Scientist: The target is a DUF1659 domain-containing protein from an unclassified Enterococcus.

Target sequence: MKIGTTTKLAVRIDTPDSEKPVNQTLNRVKNGASEAQIVAVGEALTQFSATAALSSVVETIQNEYVK

Starting minibinder sequence: GYFELNINISKDGKVIIELSSEEPGKKPKTLKLEKEDDDFTLYATVGGKLVSLELDDLDKKEDVIDYFKSIVKFIKKLFKGKIKVIKNDN

The predicted pose of the binder on its target:
């Protein structure tokens, strides 16, 4: 029996200040977000920097089951 | 330029936290976290369009502030400017 679903987004952003992408995790995302919503929110986080670009967003879904 | 962080907490328990910036000749940039009753939503404007992402509800409004504080710290790394904080009670 599934008793819980948790979803988080790891927003990975390329900046000229770093060789490696920087990461921001958005925890507690309600399950069922569309690809368009996920990408748009990732892009929204980059808009506060003129030189940042969205690299990717990794969606992690965890389901908990009990018998 | 600078970012303005507005924190609005109403007497009925609604919490709105908004990070915004405005630069002459550019579209406004906003990121807003809103909790009202069972609704917990992240809003943003991207290219003048409003986008949203629903979040799992929180029992405590201080958790809303902590959630947004993580995002603000990240944005400070991206934008090496000042953040002006404004708190409002209603």
């Amino acid at each position: 029996m599934k008793i819980g679903t948790t979803t988080k987004l790891a927003v990975r952003i390329d900046t000229p200040d770093s060789e490696k992408p920087v990461n921001q995790t958005l925890n507690r995302v309600k399950n069922g977000a569309s690809e368009a919503q996920i990408v748009a929110v990732g892009e929204a986080l980059t808009q506060f920097s003129a030189t940042a670009a969205l690299s990717s967003v990794v969606e992690t879904i965890q389901n908990e089951y009990v018998k | 330029g600078y970012f303005e962080l507005n924190i609005n907490i109403s007497k009925d328990g609604k919490v709105i936290i908004e990070l915004s910036s405005e630069e002459p000749g550019k579209k406004p940039k906003t990121l807003k976290l809103e909790k009202e009753d069972d609704d917990f939503t992240l809003y943003a404007t991207v290219g003048g369009k409003l986008v949203s992402l629903e979040l799992d509800d929180l029992d405590k409004k201080e958790d809303v502030i902590d959630y947004f504080k993580s995002i603000v710290k990240f944005i400070k790394k991206l934008f090496k400017g000042k953040i002006k904080v404004i708190k409002n009670d209603n």

Colleague: All structures and outcomes here are computed, not measured, so real binding may differ.

Scientist: In the starting binder, our first template, L53 rests against target V29 and V41, and D57 hydrogen-bonds to target R28. Do L53D and D57N undermine the template's binding?

Colleague: Yes, severely, the prediction says. No reliable bound arrangement emerges. Burying a charge against two valines is a likely cause, though neither replacement is tested alone.

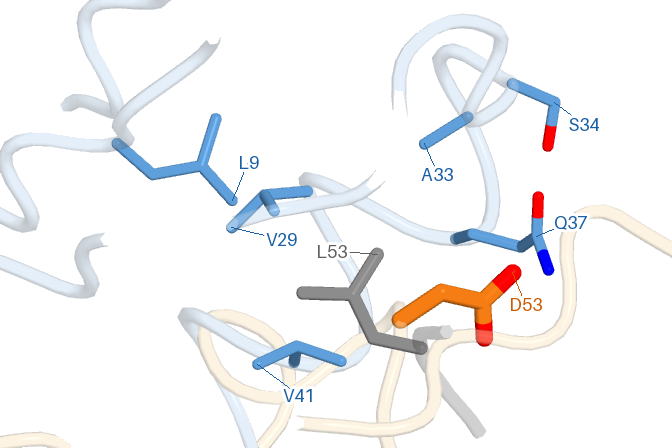
L53D overlaid on the template's pose near target V29 and V41, with the old side chain gray, the new orange and target residues blue. Dashes in these pictures mark polar contacts in a single prediction; the text counts only contacts that most of the models share.

Scientist: Binder F3 touches target F48, which F79 grazes; D56 holds target R28; F74 covers target I13 and V22 through Q24. Would F3W, D56N, F74M and F79V change binding?

Colleague: Essentially no change is predicted, so the template stays. W3 and V79 meet target F48, N56 keeps the backbone pairing, and M74 trades target N23 for L45. Preserving hydrophobic character probably suffices.

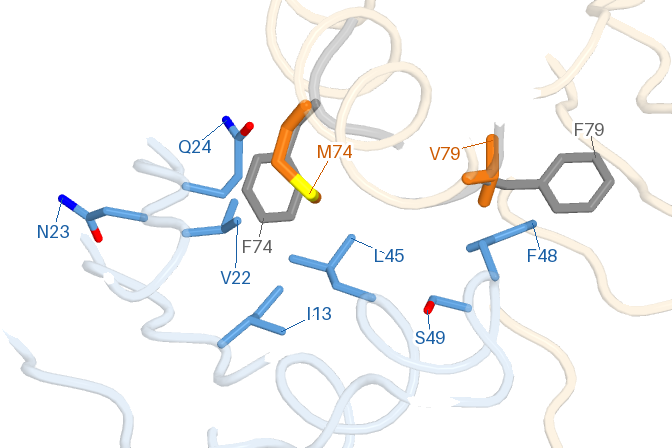
F74M and F79V near target I13, V22, L45 and F48.

Scientist: Binder L55 lies against target R28 and V29. L55E with F3W: keep or toss?

Colleague: Toss; predicted binding falls sharply, with no dependable placement. Since W3 is tolerated in the previous mutant, I suspect glutamate spoils a nonpolar contact.

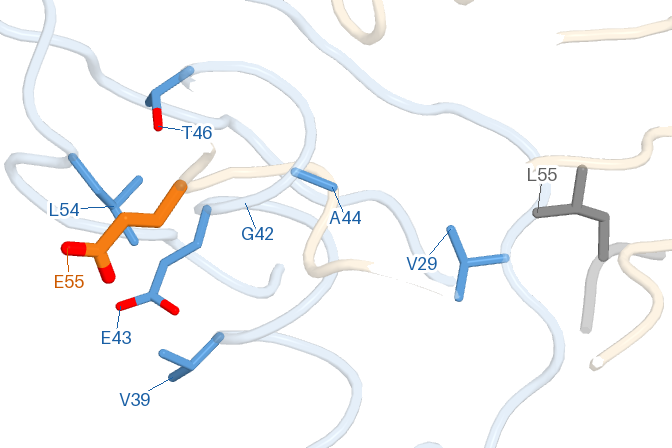
L55E overlaid on the template's pose near target V29 and G42.

Scientist: Binder L31 contacts target L45 and F48, while binder A44 skims the target's own A44. Do L31M and A44K weaken the template?

Colleague: Yes, greatly, as modelled. Both new side chains reach target Q47, but M31 leaves target L45, and binder T30 loses its hydrogen bond. Lysine may crowd this helix-facing surface.

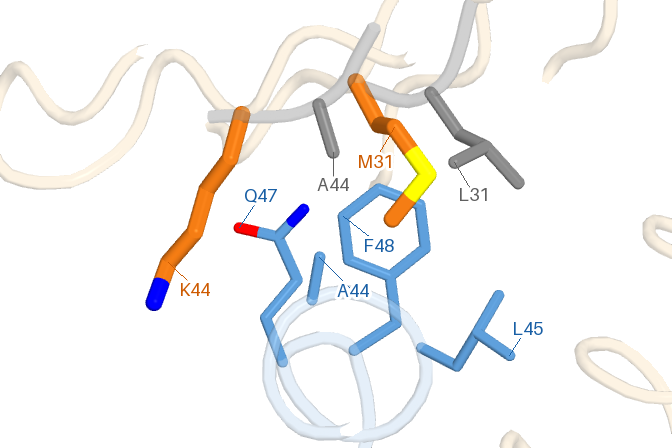
L31M and A44K beside target A44, L45, Q47 and F48.

Scientist: Binder K29 hydrogen-bonds to target Q47's backbone, F74 and L78 touch target I13, and I75 meets target F48. Would K29A, F74R, I75N and L78Q bind differently?

Colleague: Yes, more weakly, by prediction. A29 loses that bond, R74 hardly reaches the target, N75 moves to target Q24, and Q78 touches target I13 and V22. A polar helix face probably covers this largely nonpolar patch poorly.

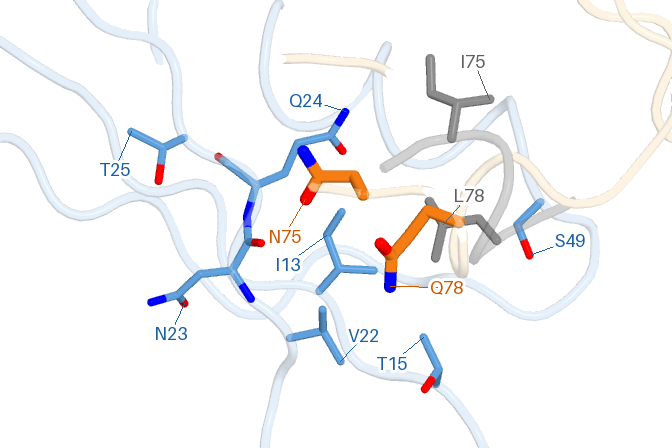
L78Q and I75N near target I13, V22 and Q24.

Scientist: Binder K29 also leans on target F48, which F79 only brushes. Are K29Q and F79W worth keeping?

Colleague: No; computed binding worsens. Q29 retains the hydrogen bond, but it and binder L19 lose target F48, and W79 comes no closer. Reduced coverage of that ring may be the cost.

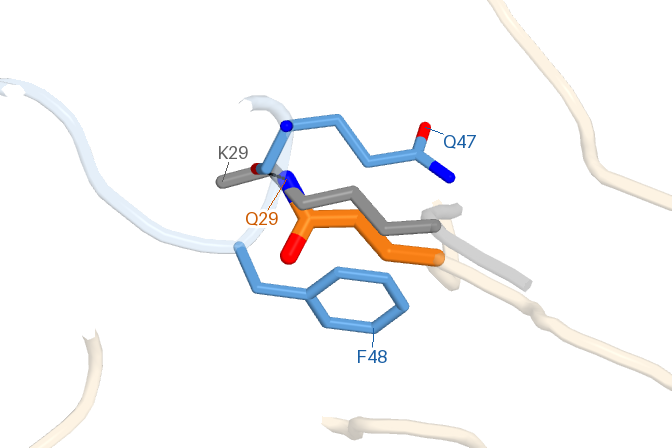
K29Q beside target Q47 and F48.

Scientist: Binder F3, A44, D56 and L78 sit by target F48, A44, R28 and I13, respectively. Do F3Y, A44V, D56L and L78D undermine that fit?

Colleague: Yes, heavily, in the prediction, and the binder shifts. Y3 disengages, V44 reaches target F48, L56 leans on target K30, and D78 hydrogen-bonds to target S49. These contacts apparently cannot replace the lost packing and bonds to target Q47.

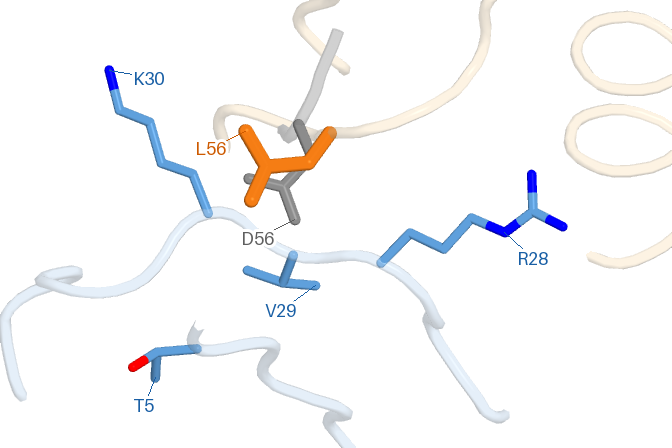
D56L near target R28, V29 and K30.

Scientist: Binder T45 bonds to target Q47, E54 forms a salt bridge with target K30, and I71 and F74 cover target L26 and I13. Would T45V, E54W, I71N and F74N alter binding?

Colleague: Yes, it is expected to be far weaker, with no credible docked structure. The asparagines plausibly strip the helix of hydrophobic packing, although the other replacements could contribute.

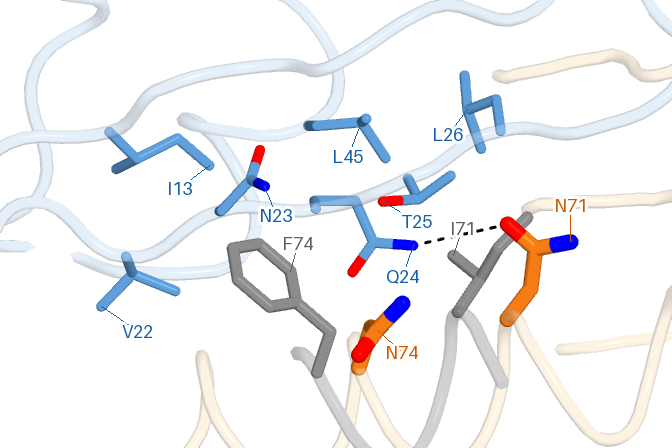
F74N and I71N near target I13, Q24 and L26.

Scientist: Binder T30 bonds through its backbone to target Q47, and L58 touches target R28. T30I and L58V: keep or toss?

Colleague: Keep; predicted binding improves greatly, and this mutant becomes the template. Both contacts persist, binder T45 and D56 add hydrogen bonds to target Q47 and R28, and binder V46 gains target A40. Binder K80's salt bridge to target D17 disappears. The binder may seat better, but the replaced residues' own contacts don't explain the gain.

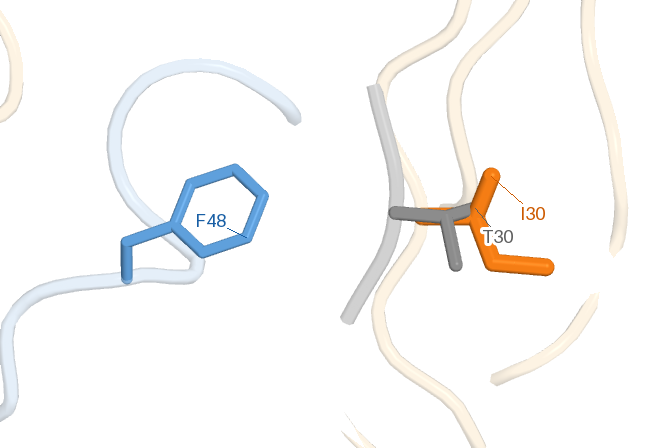
T30I near target F48.

Scientist: Binder S52 bonds to target Q37, D56 and V58 contact target R28, and I75 meets target F48. Do S52L, D56Y, V58Q and I75W undercut the new template?

Colleague: Yes, drastically, as computed. The binder's position becomes uncertain, so crowding by the larger side chains is only a guess.

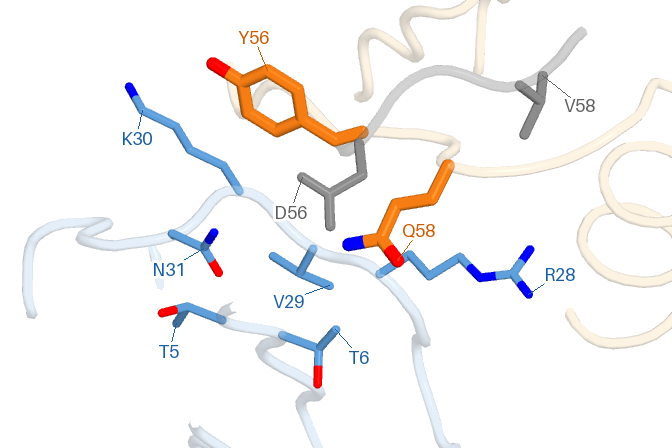
D56Y and V58Q near target R28 and K30.

Scientist: Binder F3 and F79 now both touch target F48, E54 pairs with target K30's backbone, and D39 has no lasting contact. Would F3L, D39E, E54P and F79E bind differently?

Colleague: Yes, more strongly, by prediction, making this the template. L3 keeps target F48 and binder S21 joins it, while E79 hardly touches it. Binder K80's salt bridge returns, though L31 loses target L45. P54 preserves the pairing, presumably through its carbonyl, and may stiffen the strand, but no replacement earns individual credit.

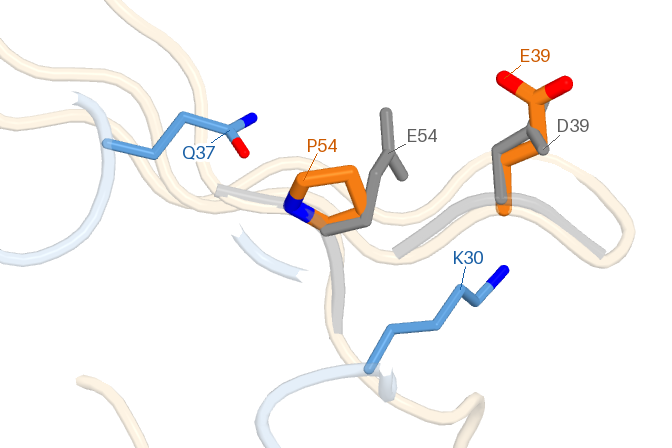
E54P and D39E with target K30 and Q37.

Scientist: Binder L3 touches target F48, I30 and T45 bond to target Q47, and L55 contacts target R28 and V29. Keep or toss L3V, I30Q, T45W and L55I?

Colleague: Toss; modelled binding is much worse. V3, Q30 and I55 keep their partners, but W45 loses its hydrogen bond, and binder D56 and D57 lose contacts with target R28. Tryptophan's bulk or isoleucine's branching could disturb the fit.

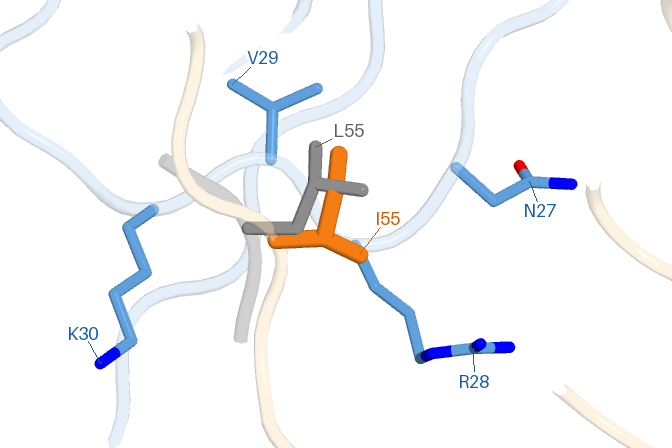
L55I beside target R28 and V29.

Scientist: Binder V51 rests on target A40, and P54 on target K30. Do V51A and P54V undermine the template?

Colleague: Yes, the predicted loss is large. Both keep their partners, while binder D56 drops a hydrogen bond to target R28. The contacts explain little; thinner packing or a looser strand might contribute.

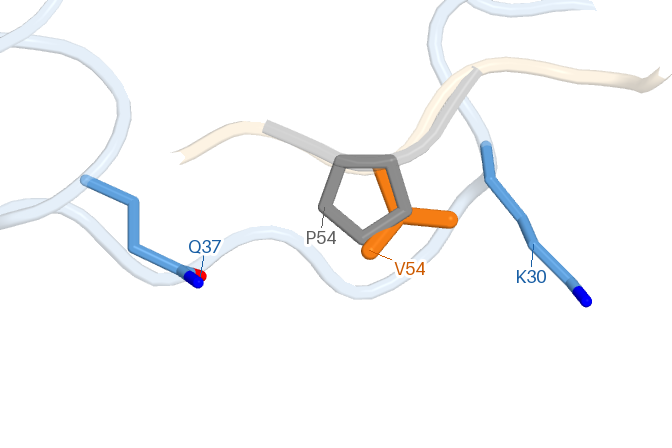
P54V near target K30 and Q37.

Scientist: Binder L3 and L31 press on target F48, E79 skims it, and P54 pairs with target K30. Would L3V, L31R, P54E and E79F make a difference?

Colleague: Yes, far weaker binding is expected, without a trustworthy complex. E54 and F79 occur in earlier templates, so suspicion falls on the charged R31 or the smaller V3.

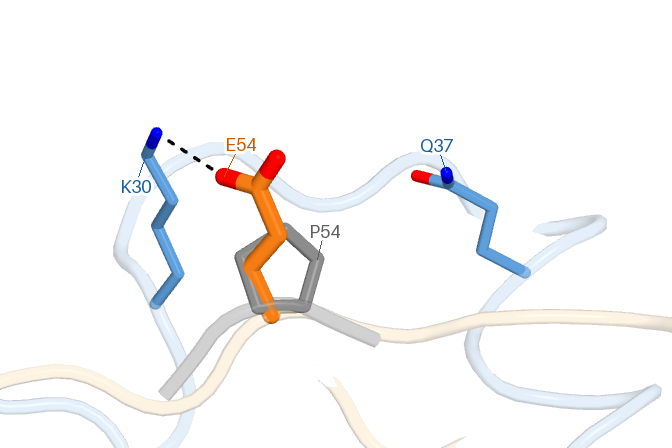
P54E near target K30 and Q37.

Scientist: Binder P28 has no stable contact, while I30, P54 and E79 adjoin target Q47, K30 and F48. P28K, I30T, P54D and E79F: keep or toss?

Colleague: Either; predicted binding is about the same, so the template stays. T30 and D54 retain the backbone bonds, though binder T45's hydrogen bond and V46's contact with target A40 vanish. Backbone contacts may permit some side-chain variety, and neither I30 nor P54 looks indispensable.

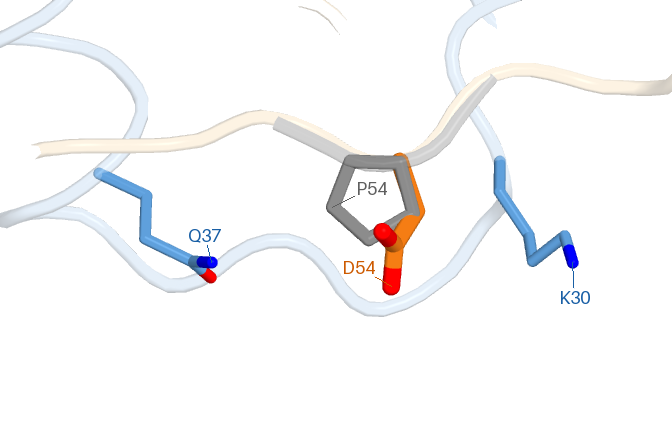
P54D near target K30 and Q37.

Scientist: Binder L19 touches target F48, A44 grazes the target helix, V46 covers target A40 and A44, and L55 meets target R28 and V29. Do L19R, A44L, V46F and L55F undermine binding?

Colleague: Yes, profoundly, according to the prediction, which finds no convincing placement. Charge beside target F48 and extra bulk against the helix are plausible causes.

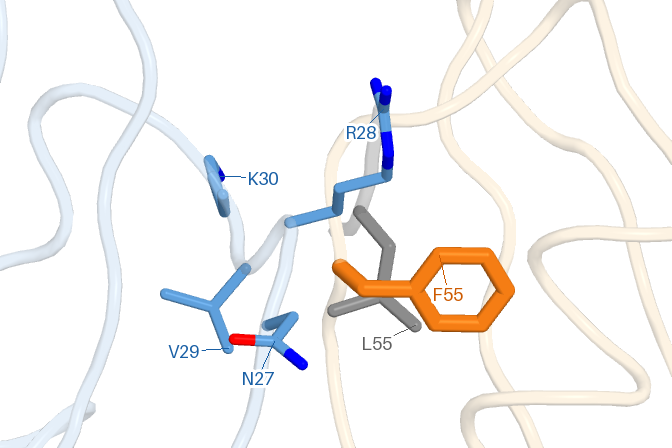
L55F near target R28 and V29.

Scientist: Which design is best overall?

Colleague: The one carrying T30I and L58V, then F3L, D39E, E54P and F79E. It is predicted to bind far better than the start, with a confidently modelled interface.

Final sequence: GYLELNINISKDGKVIIELSSEEPGKKPKILKLEKEDDEFTLYATVGGKLVSLPLDDVDKKEDVIDYFKSIVKFIKKLEKGKIKVIKNDN

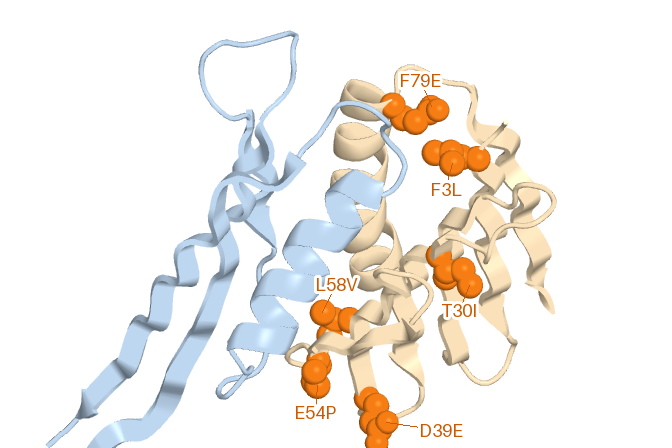
The final complex, with the target pale blue, the binder pale orange and side chains differing from the start as orange spheres.

Scientist: So what does this target want from a binder?

Colleague: The predictions favor a strand and loop that pair with the backbone of target K30 and R28 through binder positions 54 and 56, supported by leucines at 53 and 55 and valine at 58. They favor nonpolar cover for target F48 from binder 3, 19, 31 and 75, and for target L26 and I13 from binder 71, 74 and 78. Against the target helix, compact binder residues A44, V46 and V51 fare best, with K29 and T45 hydrogen-bonding to target Q47.

Because the replacements come in groups, these preferences are inferences. They argue against putting charged or polar groups into the hydrophobic contacts, and against adding bulk at binder positions 44 to 46.